# Designing an antibody Fv against MipA

The target is the structural protein MipA from Moraxellaceae, possibly a single domain of it: MVGTSYMRITPYGGFKAQVETDALGRSDGTSAKVAHLSRFKAMDDKITIYPELGLQWYNDKYNNYYFGVSEQESRRTGIKAYNADSSITPYVNVSASYAISPRWSAFISQHLEYLSDEQKDSPLVDNRVDSKTKIGFNYQF

The starting Fv, with its heavy (H:) and light (L:) chains each numbered sequentially, is: VH: QVQLVESGGGVVQPGGSLRLSCAASGFTFSSSDMHWVRQVPGKGLEWVAIIDQNSKFIYYADSVQGRFTISRDNSKKTLFLRMNSLRAEDTAVYYCAKELKAKLTLDYWGQGTLVTVSS VL: DIQMTQSPSTLSASVGDRVTITCRASQGIYNSLAWYQQKPGKAPKLLIYKASTLQSGVPSRFSGSGSGTEFTLTITSLQPEDFATYYCQQYYESPTFGQGTKVEIK

Predicted structure:
């Protein structure tokens, strides 16, 4: 995987641009994003919240890996063949961490992405909004 | 009592690489935002990089962008700076510093570690 | 980037003197200004943040004032341990430091 990013700090938060390409050879896809990222602390610094709003570009190789159905796959599965082009999708992510104690913290993240026509039209997709939730815990030794 | 101890400095040829480490104690490292700041001997201070507590907010000075990588391991209370493609102008004392409650001001600093880039 | 200009570059003073150091920002930064003290061979020490708020453990003879583009650090009665170099730093955006003001014994 080869990627690069750039971020500028402003009084209104950080502005980030990022480009990544698959170094492992699975998708050979490339993605890029531009985003605004903020950070807010609450409850005497026990809670930290990270709103992120951005645009995500995906090239055709990326989209075909995740949303495409080849003719061979179609024949084996019965699913309609589909070839996706490149796309741009808006997204919002909100992450938060909570300091449970000096050594323990919890983390939650909610990611919502409004899929493009190239992604939504795939037979593998049943919803225009892609929603992902992550929850975890960290311990400091 | 807050303590920050840098290590990994040394002499390296131009184009070389180094990895600096900063061991932290006496505060909750995993809830603190961390910085690297450098100072050419006998000259002023130059901010180098920022990383927030969850590694979601990472920013570099334009002079090091693309060559340096800041990272952290919260479980080991350690901050890192990987420096690649080193140039003579990167010669400096490198300080690890703790941010004052997300204010981008630095209330505790380590003792510094010297990096010398010369042929 | 916001440039921070300090004056004077060097200042000679005696113990007991009132010392004033000025820091000017190339654009408005409201009160997002910090002052640091650095002694030879040591790391900088935070003195003041938010232009005028004293950091814990800093003697009351230090004070800061200003807003917008012009800021001052004042030491009301210089002590022997105050001979050092002083830096201002803006944190309105990507942090930048002034070039420093060395306070020397007269």
């Amino acid at each position: 995987m080869v990627g690069t990013s750039y971020m500028r700090i402003t009084p209104y938060g950080g502005f980030k641009a990022q480009v990544e390409t698959d170094a492992l050879g699975r998708s050979d896809g490339t993605s890029a994003k531009v985003a605004h990222l903020s950070r807010f602390k609450a409850m005497d610094d026990k809670i930290t919240i990270y709103p992120e709003l951005g645009l995500q570009w995906y090239n055709d190789k990326y989209n075909n890996y995740y949303f495409g159905v080849s003719e061979q796959e179609s024949r084996r599965t019965g699913i309609k063949a589909y070839n996706a082009d490149s796309s741009i999708t808006p997204y919002v992510n909100v992450s938060a961490s909570y300091a449970i104690s000096p050594r323990w913290s919890a983390f939650i993240s909610q990611h919502l992405e409004y899929l493009s026509d190239e992604q939504k039209d795939s037979p593998l997709v049943d919803n225009r909004v892609d929603s992902k939730t992550k929850i975890g815990f960290n311990y400091q030794f | 009592q807050v303590q920050l101890v840098e290590s990994g400095g040394g002499v390296v040829q131009p184009g070389g690489s180094l990895r600096l480490s900063c061991a932290a104690s006496g505060f909750t490292f995993s809830s603190s935002d961390m910085h690297w700041v450098r100072q050419v001997p006998g000259k002023g201070l130059e901010w180098v990089a920022i990383i927030d507590q969850n590694s979601k907010f990472i920013y570099y000075a334009d002079s090091v962008q693309g060559r340096f990588t800041i990272s952290r391991d919260n479980s080991k209370k350690t901050l890192f700076l990987r420096m690649n493609s080193l140039r003579a102008e990167d010669t400096a004392v490198y300080y690890c510093a703790k941010e004052l409650k997300a204010k981008l001001t630095l209330d505790y600093w380590g003792q510094g570690t010297l990096v010398t880039v010369s042929s | 980037d916001i440039q921070m200009t300090q004056s004077p570059s060097t200042l000679s003073a005696s113990v007991g003197d009132r010392v004033t150091i000025t820091c000017r920002a190339s654009q408005g930064i409201y009160n997002s200004l910090a002052w640091y003290q650095q002694k030879p061979g040591k790391a900088p020490k935070l003195l003041i943040y938010k232009a005028s708020t004293l950091q814990s453990g800093v003697p009351s003879r230090f004070s800061g004032s200003g807003s917008g583009t012009e800021f001052t650090l004042t030491i009301t009665s210089l002590q022997p341990e105050d001979f050092a170099t002083y830096y201002c730093q803006q944190y309105y955006e990507s942090p930048t430091f002034g070039q420093g003001t060395k306070v020397e014994i007269k």

Every structure and outcome here is a computer prediction, and none comes from a lab measurement.

## Trial 1: H:Ala102Gly

Predicted affinity for the H:Ala102Gly variant stays about the same. In CDR-H3, the alanine rests against Lys41 of the target (target residues carry no prefix). Glycine gives up that contact and only grazes Arg39, while H:Leu104 picks up packing on Ile9. The methyl group seems dispensable, and the starting design remains the template, the best design so far.

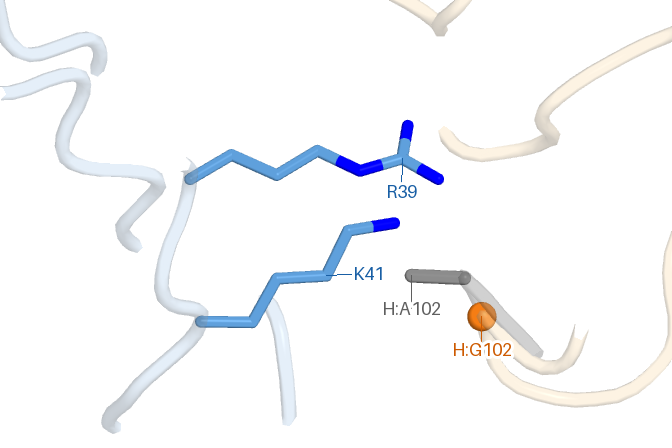
H:Ala102Gly beside Arg39 and Lys41, with the old side chain in gray, the new one in orange and target residues in blue. Dashes in these pictures mark polar contacts in a single prediction; the text goes by what most predictions agree on, which may be fewer bonds.

## Trial 2: H:Ala102Ser

Against the template, H:Ala102Ser is predicted to leave binding essentially unchanged. Serine only brushes Lys41, and its hydroxyl finds no hydrogen bond on the target. Elsewhere, L:Glu93 gains a salt bridge to Arg8, while H:Lys56 loses Phe107 and H:Asp62 loses its hydrogen bond to Tyr6. These small side chains look interchangeable here, and alanine stays.

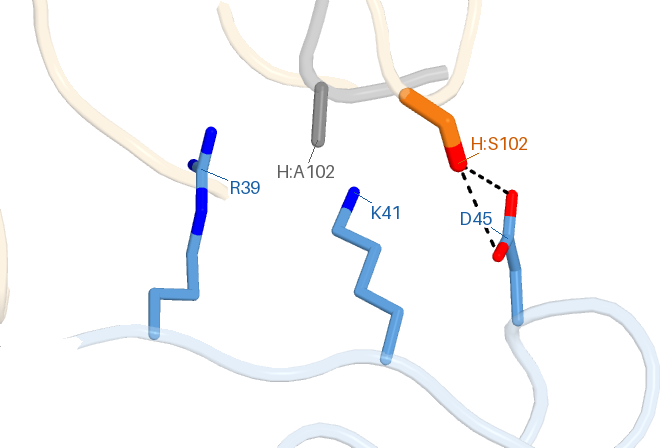
H:Ala102Ser with Arg39, Lys41 and Asp45.

## Trial 3: H:Ser31Gly

With H:Ser31Gly, predicted binding holds roughly steady. This CDR-H1 position just skims Lys41 with either residue, so there is little to lose. The Phe107 and Tyr6 contacts drop out again, which suggests that both are marginal. The template is unchanged.

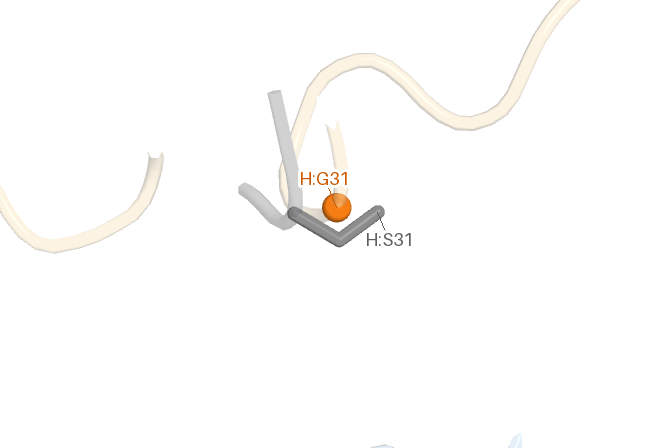
H:Ser31Gly, with no target residue near enough to draw.

## Trial 4: H:Glu99Asp and L:Tyr92Asn

Together, H:Glu99Asp and L:Tyr92Asn sharply reduce predicted affinity. In the template, H:Glu99 in CDR-H3 forms a salt bridge with Arg39, and L:Tyr92 in CDR-L3 lies against Pro11. The variant cannot be placed reliably on the target.

Aspartate keeps the charge but has a shorter reach, and asparagine lacks the aromatic face that suits a proline ring. Either could explain the loss, and both are discarded.

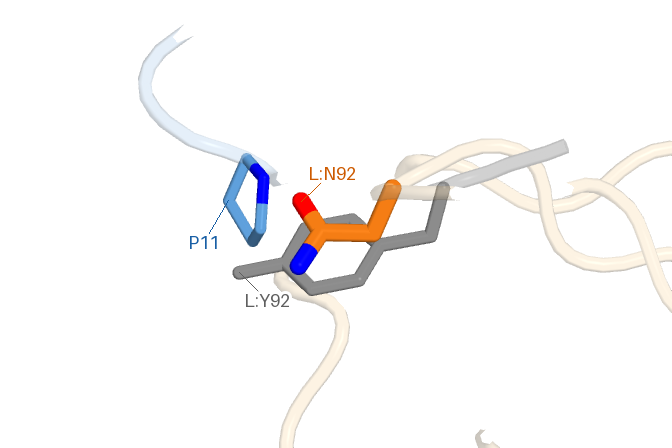
L:Tyr92Asn next to Pro11.

## Trial 5: H:Thr28Ala and H:Asp33Asn

Following H:Thr28Ala and H:Asp33Asn, modelled binding is greatly reduced. Both sit in CDR-H1, where the threonine lightly touches Pro102 and Gln140 and the aspartate makes a salt bridge with Arg39. No dependable pose emerges for the variant. Removing the charge opposite an arginine is the likelier cause, but this trial cannot separate the two replacements. Neither is kept.

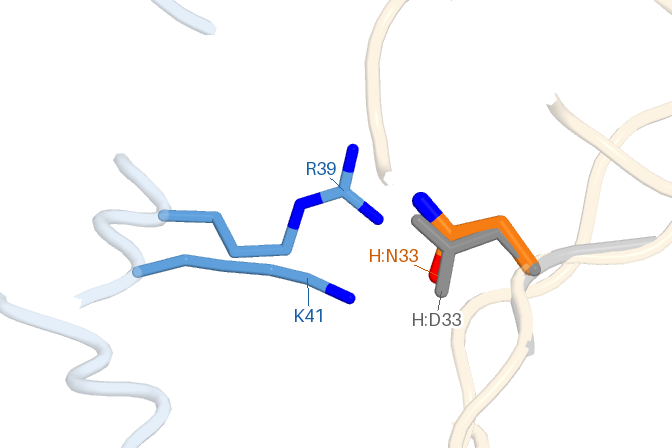
H:Asp33Asn near Arg39 and Lys41, with the variant laid onto the template's pose.

## Trial 6: H:Phe27Asn

Predicted affinity for the H:Phe27Asn variant hardly moves. The CDR-H1 phenylalanine makes only glancing contact with Gln140, and asparagine makes no lasting contact at all. H:Lys56 again slips off Phe107. The ring appears to contribute little to the interface, and the template stands.

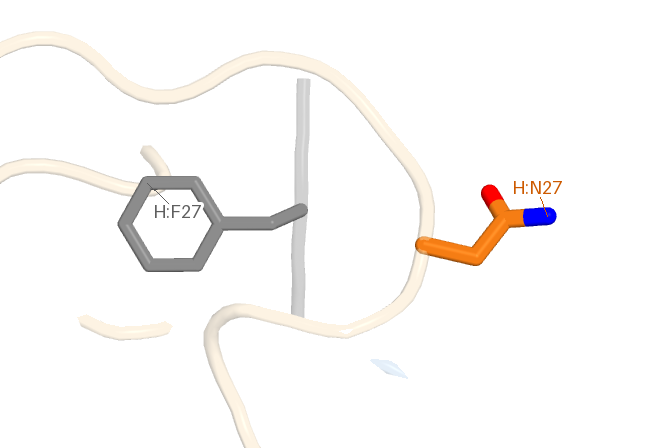
H:Phe27Asn, with no target residue within drawing range.

## Trial 7: L:Ser94Asn

L:Ser94Asn is predicted to make a better binder than the template. The CDR-L3 serine only grazes Arg8 and Ile9. Asparagine packs against Arg8 and hydrogen-bonds to the backbone of Ile9 through both its own backbone and its side chain. L:Glu93 also gains a salt bridge to Arg8, while H:Lys56 loses Phe107 and H:Tyr59 loses Met7.

An amide is well suited to pairing with exposed backbone groups on a strand, which probably accounts for the gain. This variant becomes the template.

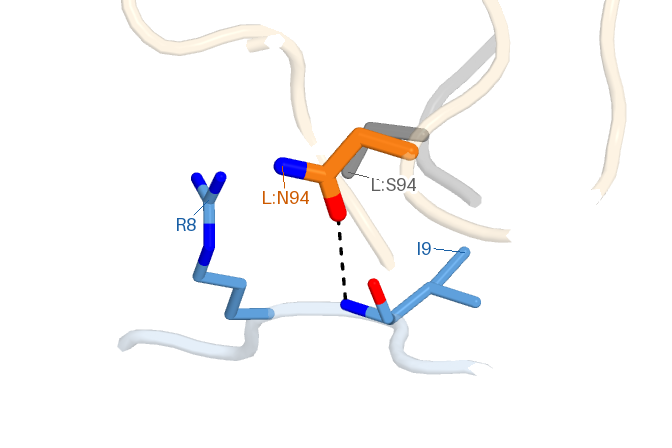
L:Ser94Asn alongside Arg8 and Ile9.

## Trial 8: H:Asp33Tyr

With H:Asp33Tyr, predicted binding weakens drastically. The salt bridge to Arg39 is no longer possible, and the variant finds no convincing pose. This single replacement shows that the position matters, although lost charge and added bulk could both be responsible. Aspartate stays.

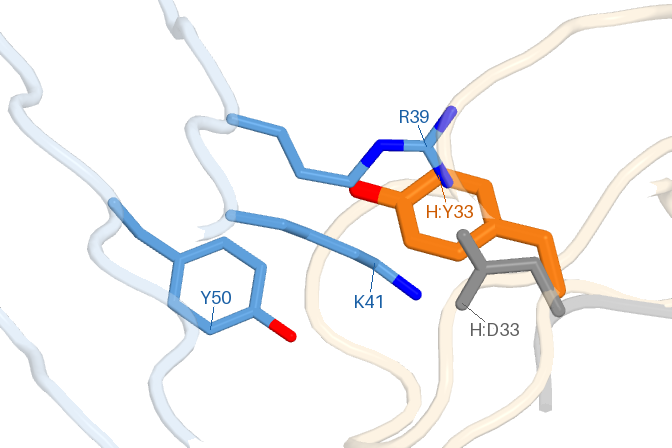
H:Asp33Tyr near Arg39, Lys41 and Tyr50, with the variant superimposed on the template's pose.

## Trial 9: H:Thr28Val

The H:Thr28Val replacement enhances predicted affinity. In the current template the threonine packs against Pro102, and valine does the same. Exchanging a hydroxyl for a methyl may suit the nonpolar proline ring, but the contacts themselves do not explain the improvement. Valine is carried forward.

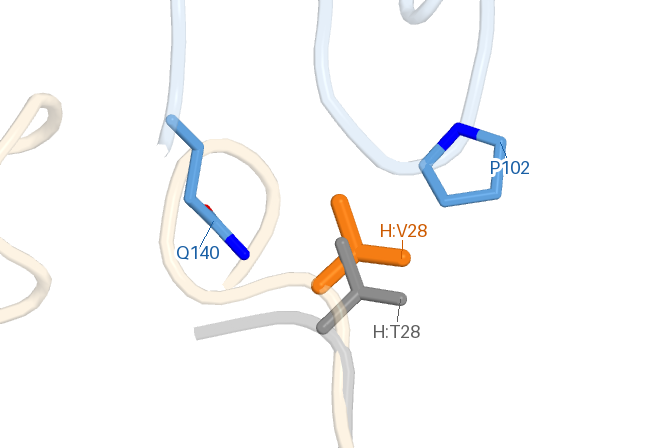
H:Thr28Val with Pro102 and Gln140.

## Trial 10: H:Asp33Thr

Following H:Asp33Thr, predicted binding is reduced. Threonine still reaches Arg39, but with a hydrogen bond in place of the salt bridge, and H:Gln53 loses its hydrogen bonds to Lys41 and Ser97.

The drop is milder than with tyrosine, plausibly because threonine fits the space. Still, every neutral residue tried here appears in a poorer variant, which points to a need for the negative charge. The template keeps aspartate.

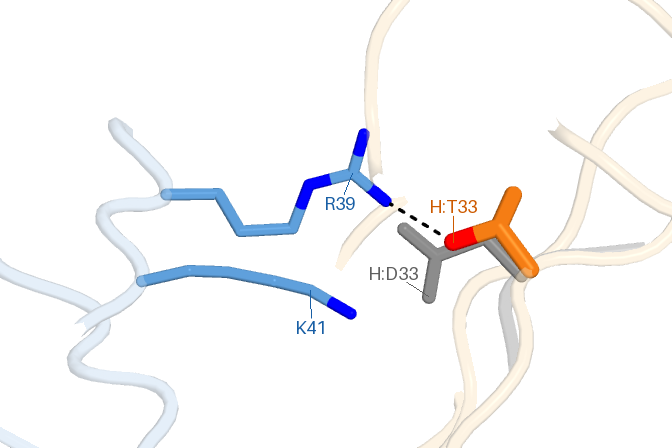
H:Asp33Thr facing Arg39 and Lys41.

## Trial 11: L:Asn94Tyr

Predicted affinity for the L:Asn94Tyr variant goes down steeply. Asparagine holds the Ile9 backbone through hydrogen bonds, whereas the tyrosine variant has no reliable placement. Serine was tolerated here without those bonds, so their loss is probably only part of the story. The large ring may simply not fit against the strand. Asparagine is retained.

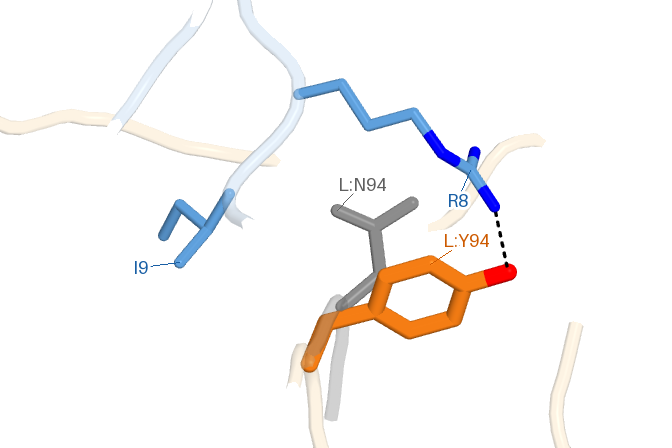
L:Asn94Tyr by Arg8 and Ile9.

## Trial 12: L:Glu93Ile

Against the template, L:Glu93Ile is predicted to give a better binder. By now this CDR-L3 glutamate only skims Ile9, Thr10 and Pro11, without its earlier salt bridge. Isoleucine packs against Arg8, whose long side chain offers nonpolar surface as well as charge.

The pose also shifts. H:Trp47 meets Ile9 and H:Phe57 settles onto Gly13 and Gly14, while hydrogen bonds are lost from H:Ser30 to Gln140 and from H:Gln53 to Thr48 and Ser97. The new packing seems to outweigh those losses, and this variant is the new template.

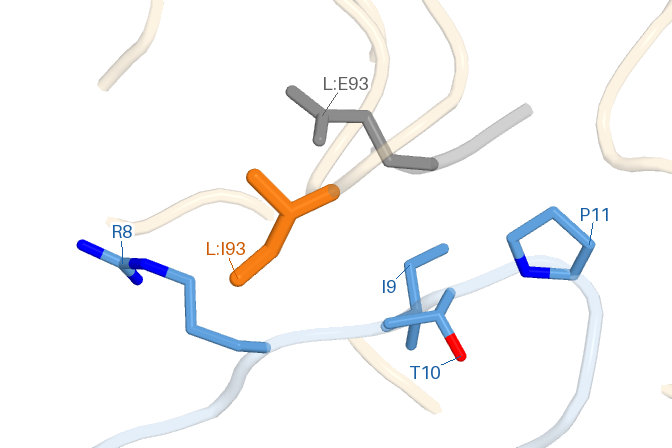
L:Glu93Ile with Arg8, Ile9, Thr10 and Pro11.

## Trial 13: L:Ile93Asp

With L:Ile93Asp, modelled binding weakens severely. Aspartate trades the packing on Arg8 for a salt bridge, and the pose moves again. H:Gln53 regains Thr48 and Ser97, and H:Asn54 bonds to Ser97. However, H:Trp47 leaves Ile9, H:Phe57 leaves Gly13, and H:Tyr59 loses its hydrogen bond to the Gly14 backbone.

Both acids fare worse than isoleucine here, suggesting that the pose isoleucine supports is worth more than a charge pair with Arg8. Isoleucine stays.

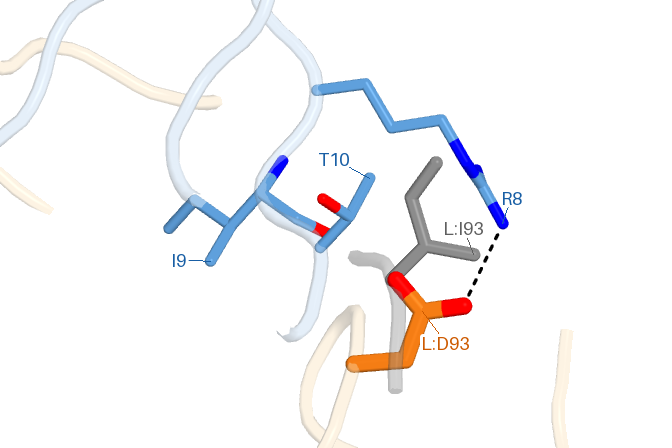
L:Ile93Asp next to Arg8, Ile9 and Thr10.

## Trial 14: H:Leu104Glu

The H:Leu104Glu replacement greatly reduces predicted affinity. The CDR-H3 leucine lies across Ile9, Thr10 and Pro11, while glutamate keeps no stable contact. The binder repositions, losing the H:Asp33 salt bridge to Lys41 and the packing of H:Trp47 on Ile9 and H:Phe57 on Gly13.

H:Asp52 gains a salt bridge to Arg39, and hydrogen bonds form to Thr48 and Ser97, but they do not compensate. A carboxylate is probably costly to bury against this largely nonpolar patch. Leucine remains in the template.

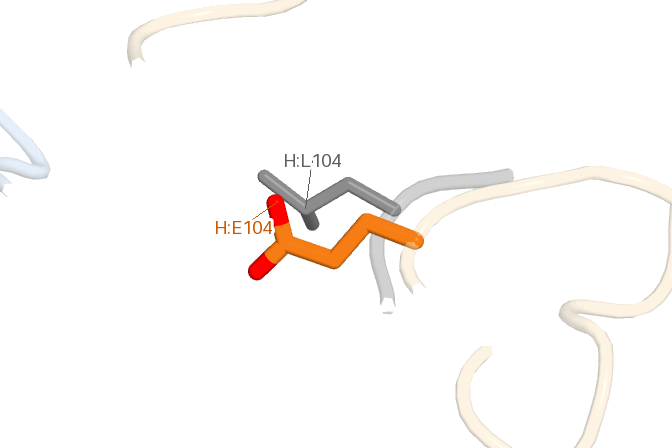
H:Leu104Glu, with the old binder laid onto the new pose and no target residue close enough to draw.

## Trial 15: H:Lys56Tyr and L:Ser32His

Following H:Lys56Tyr and L:Ser32His, predicted binding is enhanced. In CDR-H2, the lysine packs on Tyr50. Tyrosine keeps that contact, extends to Leu37 and hydrogen-bonds to Ser95. In CDR-L1, the serine has no consistent partner, whereas histidine packs against Pro11 and Tyr12 and hydrogen-bonds to Tyr12.

Each new ring offers a flat surface plus a polar group, so either or both could be behind the gain. The pair is carried into the template.

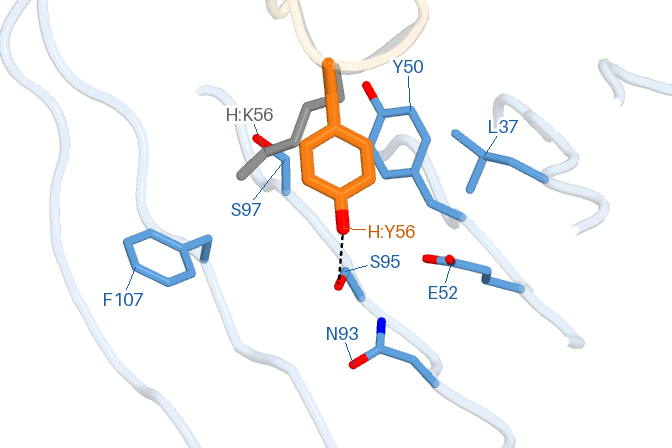
H:Lys56Tyr among target residues including Leu37, Tyr50 and Ser95.

## Trial 16: L:Pro95Arg

Predicted affinity for the L:Pro95Arg variant falls sharply. The CDR-L3 proline packs on Ile9, and with arginine there is no trustworthy pose. Proline may also hold the loop in the shape that presents L:Ile93 and L:Asn94. Arginine would remove that constraint and bring a long, charged side chain to a hydrophobic spot. Proline is kept.

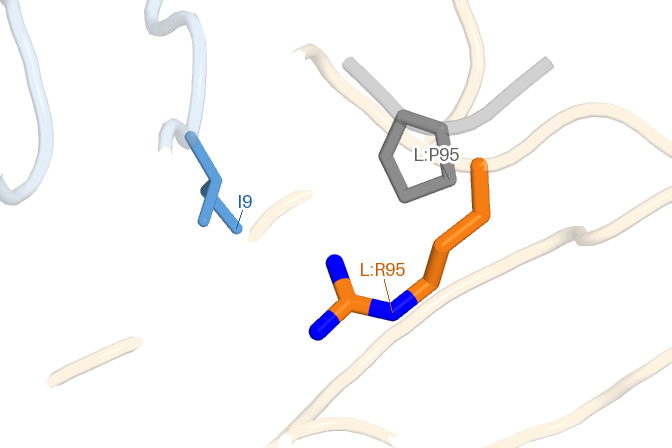
L:Pro95Arg beside Ile9.

## Trial 17: H:Phe57Met

H:Phe57Met is predicted to make a poorer binder than the template. The CDR-H2 phenylalanine covers Ile9, Gly13, Gly14, Leu37 and Arg39. Methionine keeps Gly13 and Leu37 and adds Tyr50, but lets go of the rest.

Nearby, H:Asp52 and H:Gln53 gain polar contacts with Arg39, and H:Gln53 bonds to Thr48, while H:Ser31 and H:Gln53 lose Asp45 and H:Asp33 loses Lys41. Glycines leave an open surface that a flat ring probably fills better than a flexible chain. Phenylalanine stays.

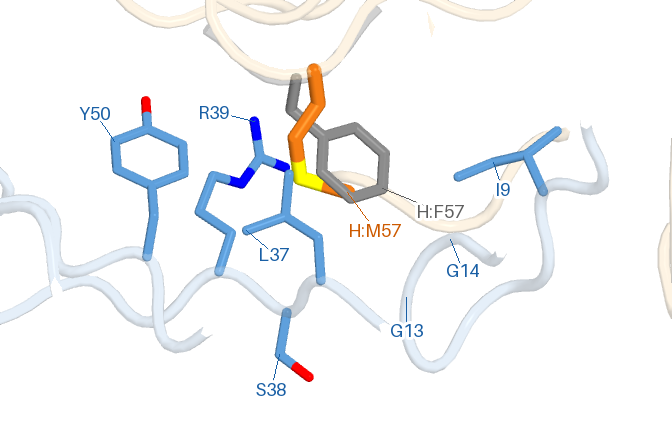
H:Phe57Met with Ile9, Gly13, Gly14, Leu37, Arg39 and Tyr50.

## The final design

The best design is the template from trial 15, carrying H:Thr28Val, H:Lys56Tyr, L:Ser32His, L:Glu93Ile and L:Ser94Asn. It is predicted to bind far better than the starting Fv, with a confidently modelled interface.

Its sequence is: VH: QVQLVESGGGVVQPGGSLRLSCAASGFVFSSSDMHWVRQVPGKGLEWVAIIDQNSYFIYYADSVQGRFTISRDNSKKTLFLRMNSLRAEDTAVYYCAKELKAKLTLDYWGQGTLVTVSS VL: DIQMTQSPSTLSASVGDRVTITCRASQGIYNHLAWYQQKPGKAPKLLIYKASTLQSGVPSRFSGSGSGTEFTLTITSLQPEDFATYYCQQYYINPTFGQGTKVEIK

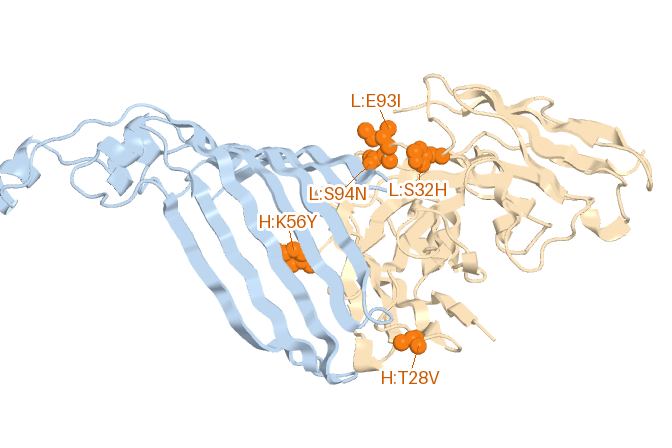
The final complex, with the target in pale blue, the binder in pale orange and the side chains that differ from the start as orange spheres.

## What MipA wants from a binder

The predictions favor close packing along the target's Arg8 to Gly14 stretch, centered on Ile9. H:Leu104, L:Pro95 and H:Phe57 supply nonpolar surface there, supported by H:Trp47, H:Ile50 and H:Tyr59. A flat aromatic is preferred over the glycines, isoleucine at L:93 against Arg8, and a compact amide at L:94 for the Ile9 backbone.

At Arg39 and Lys41, the models favor negative charge. H:Asp33 pairs with both and has the clearest support. H:Glu99 also pairs with Arg39, though it was never changed alone. Toward the edges, hydrogen-bonding rings at H:56 and L:32 are favored as a pair, and valine at H:28 is preferred to threonine. The changes tried at H:27, H:31 and H:102 make little predicted difference.

The predictions argue against neutralizing H:33, adding bulk at L:94, giving up the ring at H:57, or placing charge at H:104 or L:95. They also argue against an acid at L:93, even one that pairs with Arg8, since new salt bridges repeatedly fail to make up for lost packing.